# Supplementary Note: Single and Paired Swaps in a Helical Minibinder against a Burkholderiaceae Zn Peptidase

## The covered surface and the starting design

The surface covered here is built from helices and a loop close to the chain's end. It mixes exposed greasy side chains with many charged ones, mostly positive. The target is a Zn peptidase from Burkholderiaceae, and the chain shown may be one domain of it. The binder is a 92-residue minibinder that meets this surface with two helices.

Every structure and every ranking below comes from computation; nothing has been tested at the bench, so whether any of these designs binds is unknown.

Target sequence: MPKMRAFEALSSYWDGNLPVDSLKIARALKVRVHAKHDLGDALGSFELINGQACICINPKGFERRHRFVIAHELGHFLLRHGDRFVDTSREMTAGHYDVCERQANTFALELLMPRFAVDKSIMKRDITDFNELTNLFGVPEKAMHYRLRKLGWVK

Starting binder sequence: SERELKREDKELIFKRLDEYLKDIEEFIEFRNRRLKRELRRYERSGGKDKEIGRRIGRLRFMIEDQEEDFAEFKKKRKEIKKELKELDEEEE

Here is the predicted structure of the unmutated complex.
Amino acid sequence: MPKMRAFEALSSYWDGNLPVDSLKIARALKVRVHAKHDLGDALGSFELINGQACICINPKGFERRHRFVIAHELGHFLLRHGDRFVDTSREMTAGHYDVCERQANTFALELLMPRFAVDKSIMKRDITDFNELTNLFGVPEKAMHYRLRKLGWVK
Amino acid sequence: SERELKREDKELIFKRLDEYLKDIEEFIEFRNRRLKRELRRYERSGGKDKEIGRRIGRLRFMIEDQEEDFAEFKKKRKEIKKELKELDEEEE
Repeated sequence: MPKMRAFEALSSYWDGNLPVDSLKIARALKVRVHAKHDLGDALGSFELINGQACICINPKGFERRHRFVIAHELGHFLLRHGDRFVDTSREMTAGHYDVCERQANTFALELLMPRFAVDKSIMKRDITDFNELTNLFGVPEKAMHYRLRKLGWVK
Repeated sequence: SERELKREDKELIFKRLDEYLKDIEEFIEFRNRRLKRELRRYERSGGKDKEIGRRIGRLRFMIEDQEEDFAEFKKKRKEIKKELKELDEEEE
């Protein structure tokens, strides 16, 4: 289901460019995205406020982290996980036992690093350098490495 | 309204599914051709080259995983086609 929801979002709102602009996709879905300085240890949050979907991000991160955090929170929205989520670095860690957090992570990976785009980059464009792939997709290095492992491109 | 966007979204998703399913088939074929080459190399090694064996296992896993994606997306395309047909019949 996370794979299908990510595909639907990409089909409807992605302009085809890499990096995938999760902020632009969120805005096309009428989701408000704000920077909040008082998120504490959270990297981001999702909340429905009077029927309005809102994502808040911790501005202390880098663009690649923000891109991933927005995609993760957008996952909670599109997968209909509930009305409120507050996400720390623990929620972004592989092996999290909470089904909603695992699904949101899977959604983010599928949205930002679609298999067809990764496969095409490697097989047809001969982009095989890890740093080049990470820069091309504009995601944190750990996310790119995890994705490549899951798609069978690295050990 | 959500209803109007829903029909337009369905049409766009349907078109994208056709394109994506074709891409999936192409990449599965690419991986199957590579799998056949690795199987021949493995056989020539007497079935003892562990690195070739690991690549074969990974290729099989990737093909099976992508075949699951193909089946899931093909089912979704069928559902959307049915929904669009039902909408057309309501307009008649």

On the target, one helix offers Lys3, Met4, Phe7, Glu8 and Ser11. A second offers Arg115, Phe116, Asp119, Lys120, Met123 and Lys124, and the end of the chain adds Leu151, Gly152, Trp153 and Lys155. In the starting model, binder helix 1 sets Ile13, Leu17 and Tyr20 around target Phe7, and Phe27 and Phe30 near target Met123. Binder helix 2 brings Asp65 and Asp69 to target Arg115, and Phe73 to target Met4 and Phe7.

Each round changes one or two binder residues in the parent, the best design so far.

## Round 1: R31D

Arg31 sits on binder helix 1, where it forms a salt bridge with target Asp119 while lying close to the like-charged target Arg115. The swap replaces its positive charge with a negative one on a shorter side chain.

Predicted affinity is lower, and the parent stays as it was. The model gives no reliable placement for the new Asp31. A likely reason is charge: an acid cannot pair with target Asp119 as the arginine does.

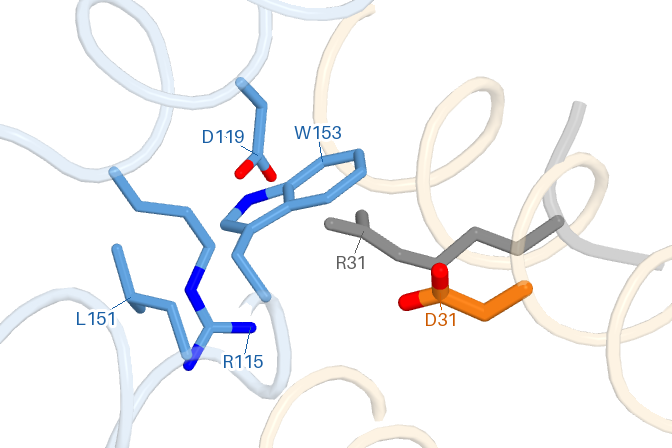
Close-up of R31D, with the old side chain in gray, the new one in orange, and target residues Arg115, Asp119, Leu151 and Trp153 in blue. Throughout, dashed lines are the polar contacts of just the one model drawn; the text counts only contacts that most of the models share.

## Round 2: L17I

Leu17, also on binder helix 1, lies against the ring of target Phe7. The swap to isoleucine keeps the side chain greasy and the same size, changing only where it branches.

Much higher predicted affinity follows, and the design with Ile17 becomes the parent. The new residue still rests on target Phe7, so the listed contacts do not explain the size of the gain. A better fit of the branched shape is possible, but the model does not show it directly.

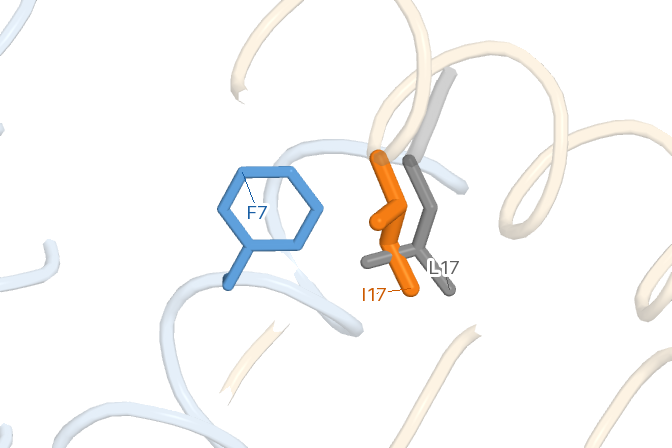
Close-up of L17I beside target Phe7.

## Round 3: D65E

Asp65 is on binder helix 2 and forms a salt bridge with target Arg115. Glutamate carries the same negative charge on a side chain one carbon longer.

Here predicted affinity is much lower, so Asp65 stays in the parent. Glu65 still pairs with target Arg115, but binder Phe73, elsewhere on the helix, no longer lies against target Lys3. The extra length may fit less well at this spot, since the charge itself is unchanged.

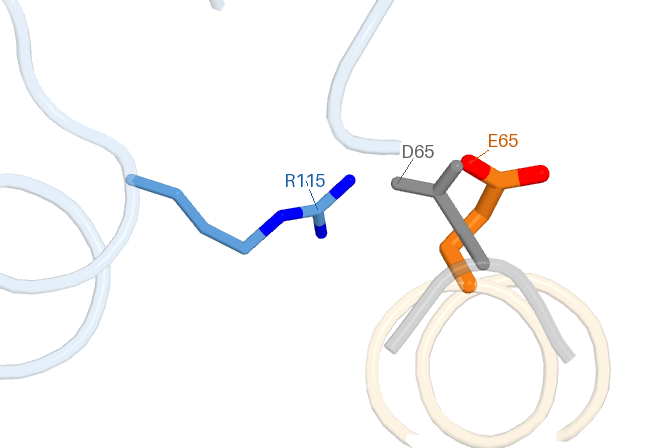
Close-up of D65E beside target Arg115.

## Round 4: I13T

Ile13 sits on binder helix 1 and packs against target Glu8. Threonine is also branched, but it is smaller and carries a polar hydroxyl group.

The swap leaves predicted affinity much lower, and the parent keeps Ile13. Thr13 has no dependable position in the model, so no new contact can be read from it. The loss of greasy surface is the probable cause.

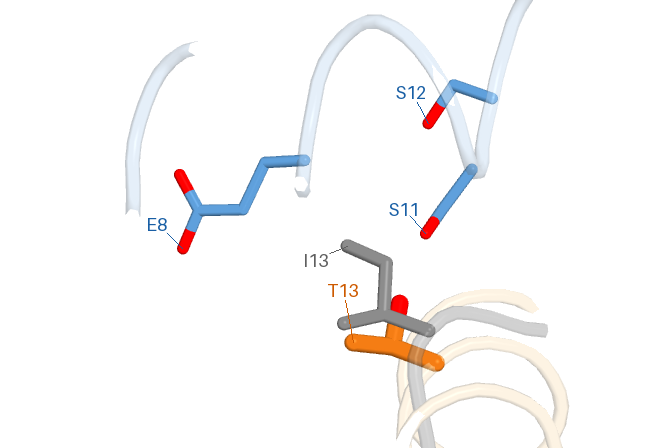
Close-up of I13T, with target residues Glu8, Ser11 and Ser12.

## Round 5: R58L

Arg58 is on binder helix 2, near the end of the target chain, and makes only slight contact with target Gly152. Leucine removes the positive charge and puts a greasy side chain in its place.

Predicted affinity comes out much lower, and Arg58 remains in the parent. Leu58 actually rests more firmly on target Gly152, while binder Phe73 loses its contact with target Lys3. The local contacts do not account for so large a drop.

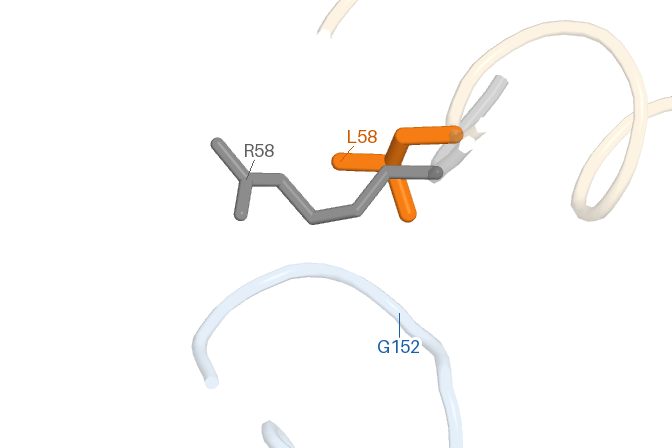
Close-up of R58L beside target Gly152.

## Round 6: R16F

Arg16, on binder helix 1, lies across target Phe7 and Ser11. Phenylalanine trades a long, charged side chain for an aromatic ring with no charge.

The parent keeps Arg16, because predicted affinity is much lower with the swap. This happens even though Phe16 touches more of the target: Phe7, Leu10, Ser11 and Phe116. More greasy contact evidently does not make up for what is lost, which may include the arginine's charge.

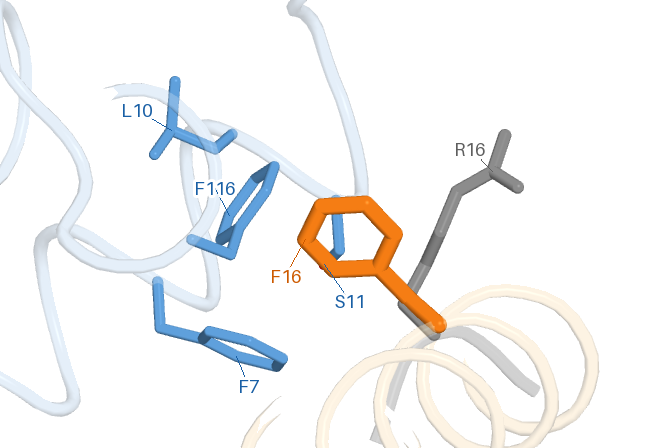
Close-up of R16F, with target residues Phe7, Leu10, Ser11 and Phe116.

## Round 7: R16Y

The same binder position changes again, with Arg16 still resting on target Phe7 and Ser11 in the parent. Tyrosine is aromatic like phenylalanine but adds a polar hydroxyl group.

Again predicted affinity is much lower, and the parent is unchanged. Tyr16 cannot be placed with confidence, so its contacts say little. Like phenylalanine, it lacks the arginine's positive charge, and the added hydroxyl group does not rescue the design.

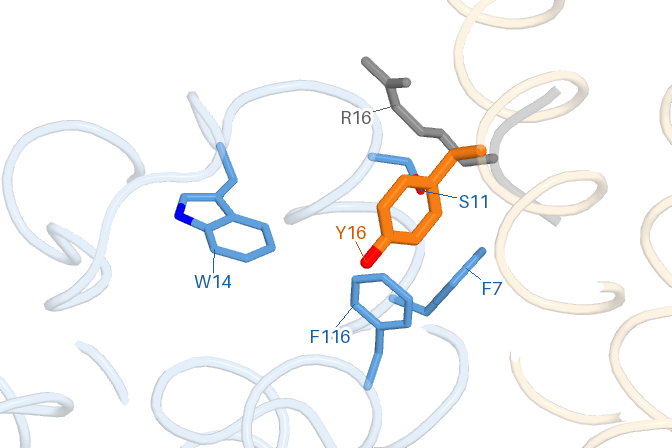
Close-up of R16Y, with target residues Phe7, Ser11, Trp14 and Phe116.

## Round 8: Q66Y

Gln66 is on binder helix 2, where it packs against target Arg115 and hydrogen-bonds to target Asp119. Tyrosine brings a larger, aromatic side chain that can still form hydrogen bonds.

Predicted affinity is higher, and Tyr66 joins Ile17 in the parent. The new side chain keeps the hydrogen bond to target Asp119 and the contact with target Arg115, and now packs against Asp119 as well. The gain probably reflects added contact surface without loss of the polar link.

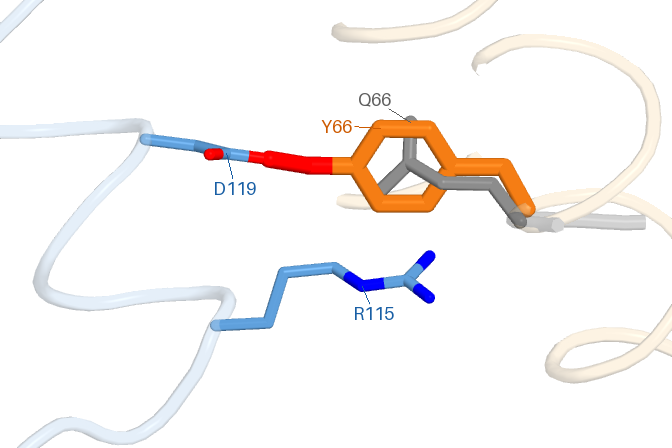
Close-up of Q66Y, with target residues Arg115 and Asp119.

## Round 9: R54D and K76F

Two residues on binder helix 2 change together. Arg54 has no lasting contact with the target, and aspartate reverses its charge. Lys76 lies on target Met4 and forms a salt bridge with target Glu8; phenylalanine replaces its charge with a greasy ring.

The pair gives higher predicted affinity, and both swaps enter the parent. Asp54 still has no lasting target contact, whereas Phe76 packs on target Met4 and Glu8. Binder Glu72 gains a salt bridge with target Lys3 but leaves Met4, and binder Leu12 leaves target Ser11. A greasy ring plausibly suits Met4, but the two swaps are never tested apart, so neither can claim the gain.

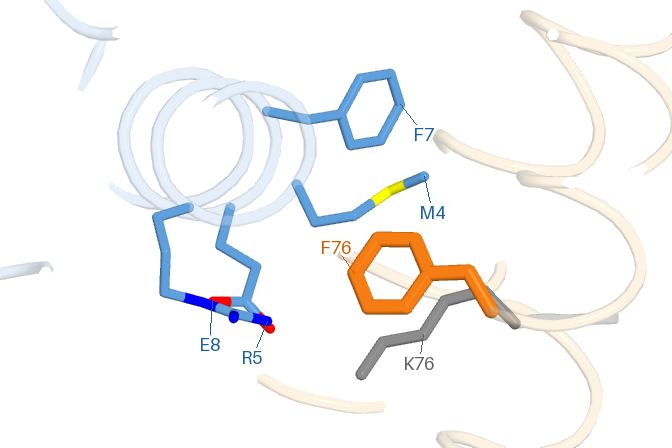
Close-up of K76F, with target residues Met4, Arg5, Phe7 and Glu8.

## Round 10: D9F

Asp9, near the start of binder helix 1, hydrogen-bonds to target Ser12. Phenylalanine is larger and greasy, with no charge.

Much lower predicted affinity results, and Asp9 stays. The model does not settle on a position for Phe9. The simplest inference is that its side chain cannot replace the hydrogen bond to target Ser12.

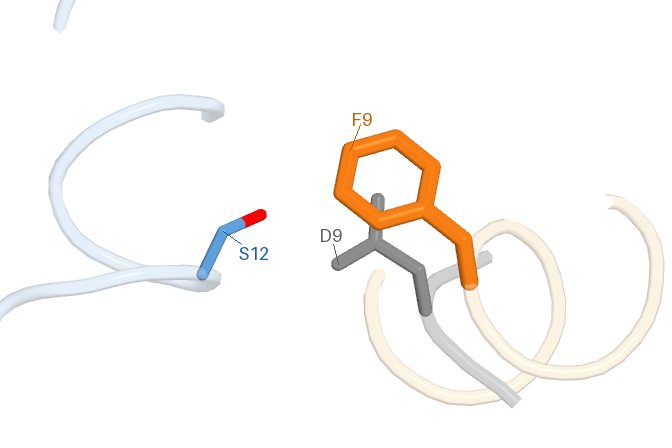
Close-up of D9F beside target Ser12.

## Round 11: L12R and Y66W

Leu12 on binder helix 1 only grazes target Ser11, and arginine would give it length and a positive charge. On binder helix 2, Tyr66 packs against target Arg115 and hydrogen-bonds to target Asp119; tryptophan is a larger aromatic.

Together the swaps lower predicted affinity, and the parent keeps Leu12 and Tyr66. Arg12 makes only passing contact with target Ser11 and Ser12. Trp66 keeps the hydrogen bond and packs on both Arg115 and Asp119, so the contacts do not explain the loss, nor show which swap causes it.

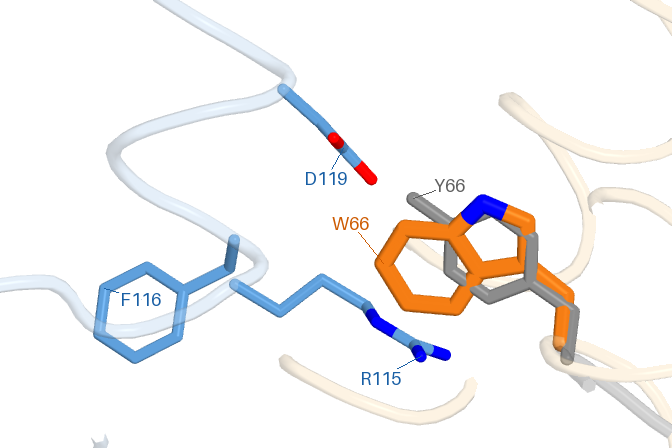
Close-up of Y66W, with target residues Arg115, Phe116 and Asp119.

## Round 12: R16S

Binder position 16 changes once more, from the arginine that packs on target Phe7 and Ser11 to serine, which is small, polar and uncharged.

Predicted affinity is lower, and Arg16 stays in the parent. Ser16 still touches target Phe7 and gains a hydrogen bond to target Ser11. That bond does not offset the loss of the long, charged side chain, which is also what the two aromatic swaps here give up.

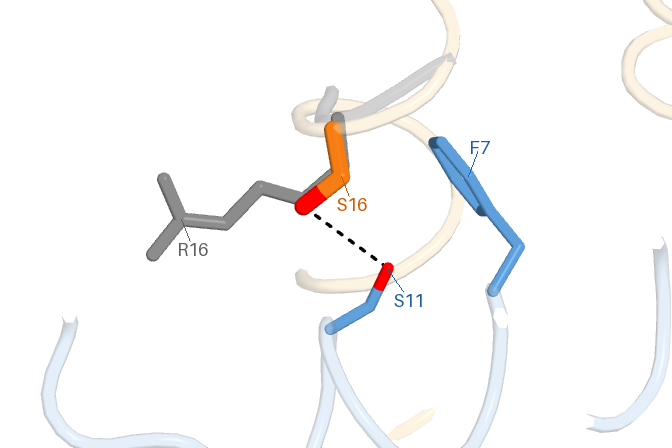
Close-up of R16S, with target residues Phe7 and Ser11.

## Round 13: R58Y

In the current parent, Arg58 on binder helix 2 packs against target Lys155. Tyrosine replaces the charged chain with an aromatic ring bearing a hydroxyl group.

With this swap predicted affinity is lower, so Arg58 remains. Tyr58 leaves target Lys155 and only brushes target Gly152 and Val154. The weaker contact is a reasonable explanation.

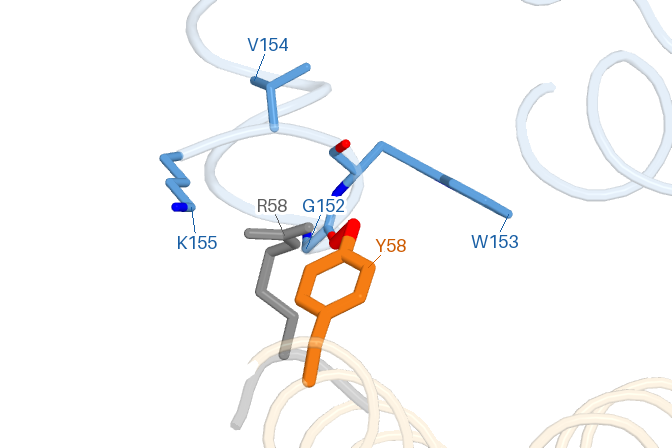
Close-up of R58Y, with target residues Gly152, Trp153, Val154 and Lys155.

## Round 14: R31M and D69F

Arg31 on binder helix 1 now packs against target Trp153, and methionine would make it greasy and uncharged. Asp69 on binder helix 2 forms salt bridges with target Lys3 and Arg115; phenylalanine removes its negative charge.

Predicted affinity falls far below the parent's, and neither swap is kept. Met31 moves onto target Met123, while Phe69 has only faint contact with Lys3 and Arg115. Elsewhere, binder Asp23 loses its salt bridge with target Lys120, and binder Arg16 leaves target Phe7. Losing the charge pairs of Asp69 probably matters, though the shared test cannot separate it from the change at position 31.

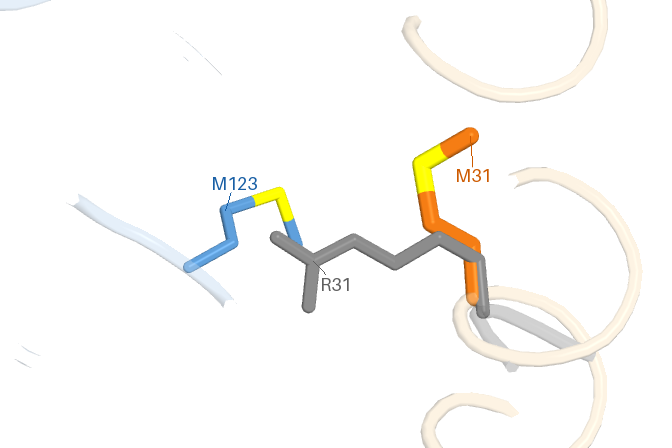
Close-up of R31M beside target Met123, with the old binder laid onto the new pose.

## Round 15: D23E and E72Y

Asp23 on binder helix 1 pairs with target Lys120, and glutamate lengthens it while keeping the charge. Glu72 on binder helix 2 pairs with target Lys3, and tyrosine swaps that charge for an aromatic ring.

The combination has lower predicted affinity, and the parent stands. Glu23 keeps its salt bridge with Lys120. Tyr72 packs on target Lys3 and Met4 but no longer offers a negative charge to Lys3, a likely though unproven source of the loss.

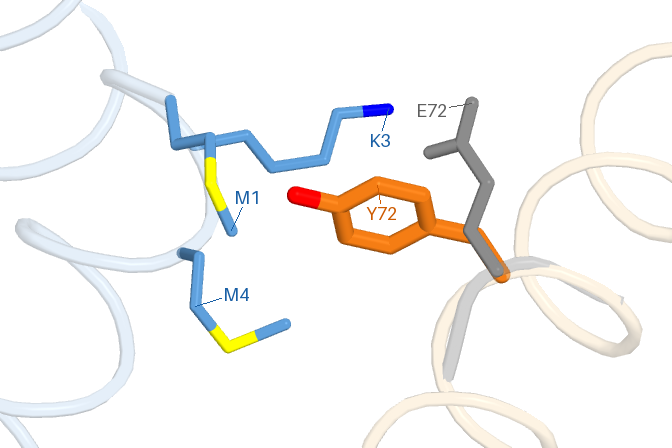
Close-up of E72Y, with target residues Met1, Lys3 and Met4.

## The best design

The best design is the parent left after round 15. It carries L17I, Q66Y, R54D and K76F, and its predicted affinity is much higher than that of the starting design.

Final binder sequence: SERELKREDKELIFKRIDEYLKDIEEFIEFRNRRLKRELRRYERSGGKDKEIGDRIGRLRFMIEDYEEDFAEFKKFRKEIKKELKELDEEEE

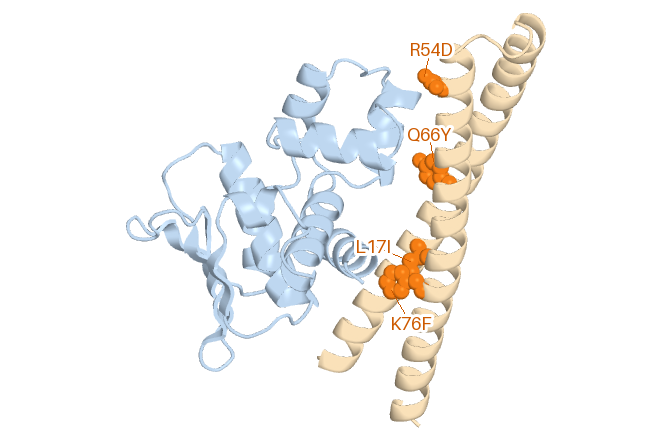
The whole final complex, with the target in pale blue, the binder in pale orange, and the side chains that differ from the start shown as orange spheres.

## What this target wants from a binder

The predictions favor a greasy center framed by well-placed charges. Around target Phe7, Met4 and Glu8, binder positions 13 and 17 do best with isoleucine. Threonine at 13 costs much, and leucine at 17 ranks well below isoleucine. Phenylalanine at 76 fits the same pattern, though its gain came together with R54D.

Target Lys3 and Arg115 call for acids on binder helix 2. Position 65 favors aspartate over the longer glutamate, so matching charge alone is not enough. Aspartate at 69 and glutamate at 72 also appear worth keeping, although both were tested only in pairs. At 66, tyrosine is favored over glutamine; tryptophan offers no evident benefit, but it was tried only alongside L12R.

Binder helix 1 needs its polar residues too. Aspartate at 9 serves target Ser12, and arginine at 16 outranks phenylalanine, tyrosine and serine. Arginine also holds at 58, against leucine and tyrosine, and at 31, where aspartate ranks lower and methionine was tested only with D69F.

What to avoid, then, is trading these charged residues for greasy or aromatic ones simply to gain contact: at position 16, phenylalanine touches more of the target and still ranks far lower.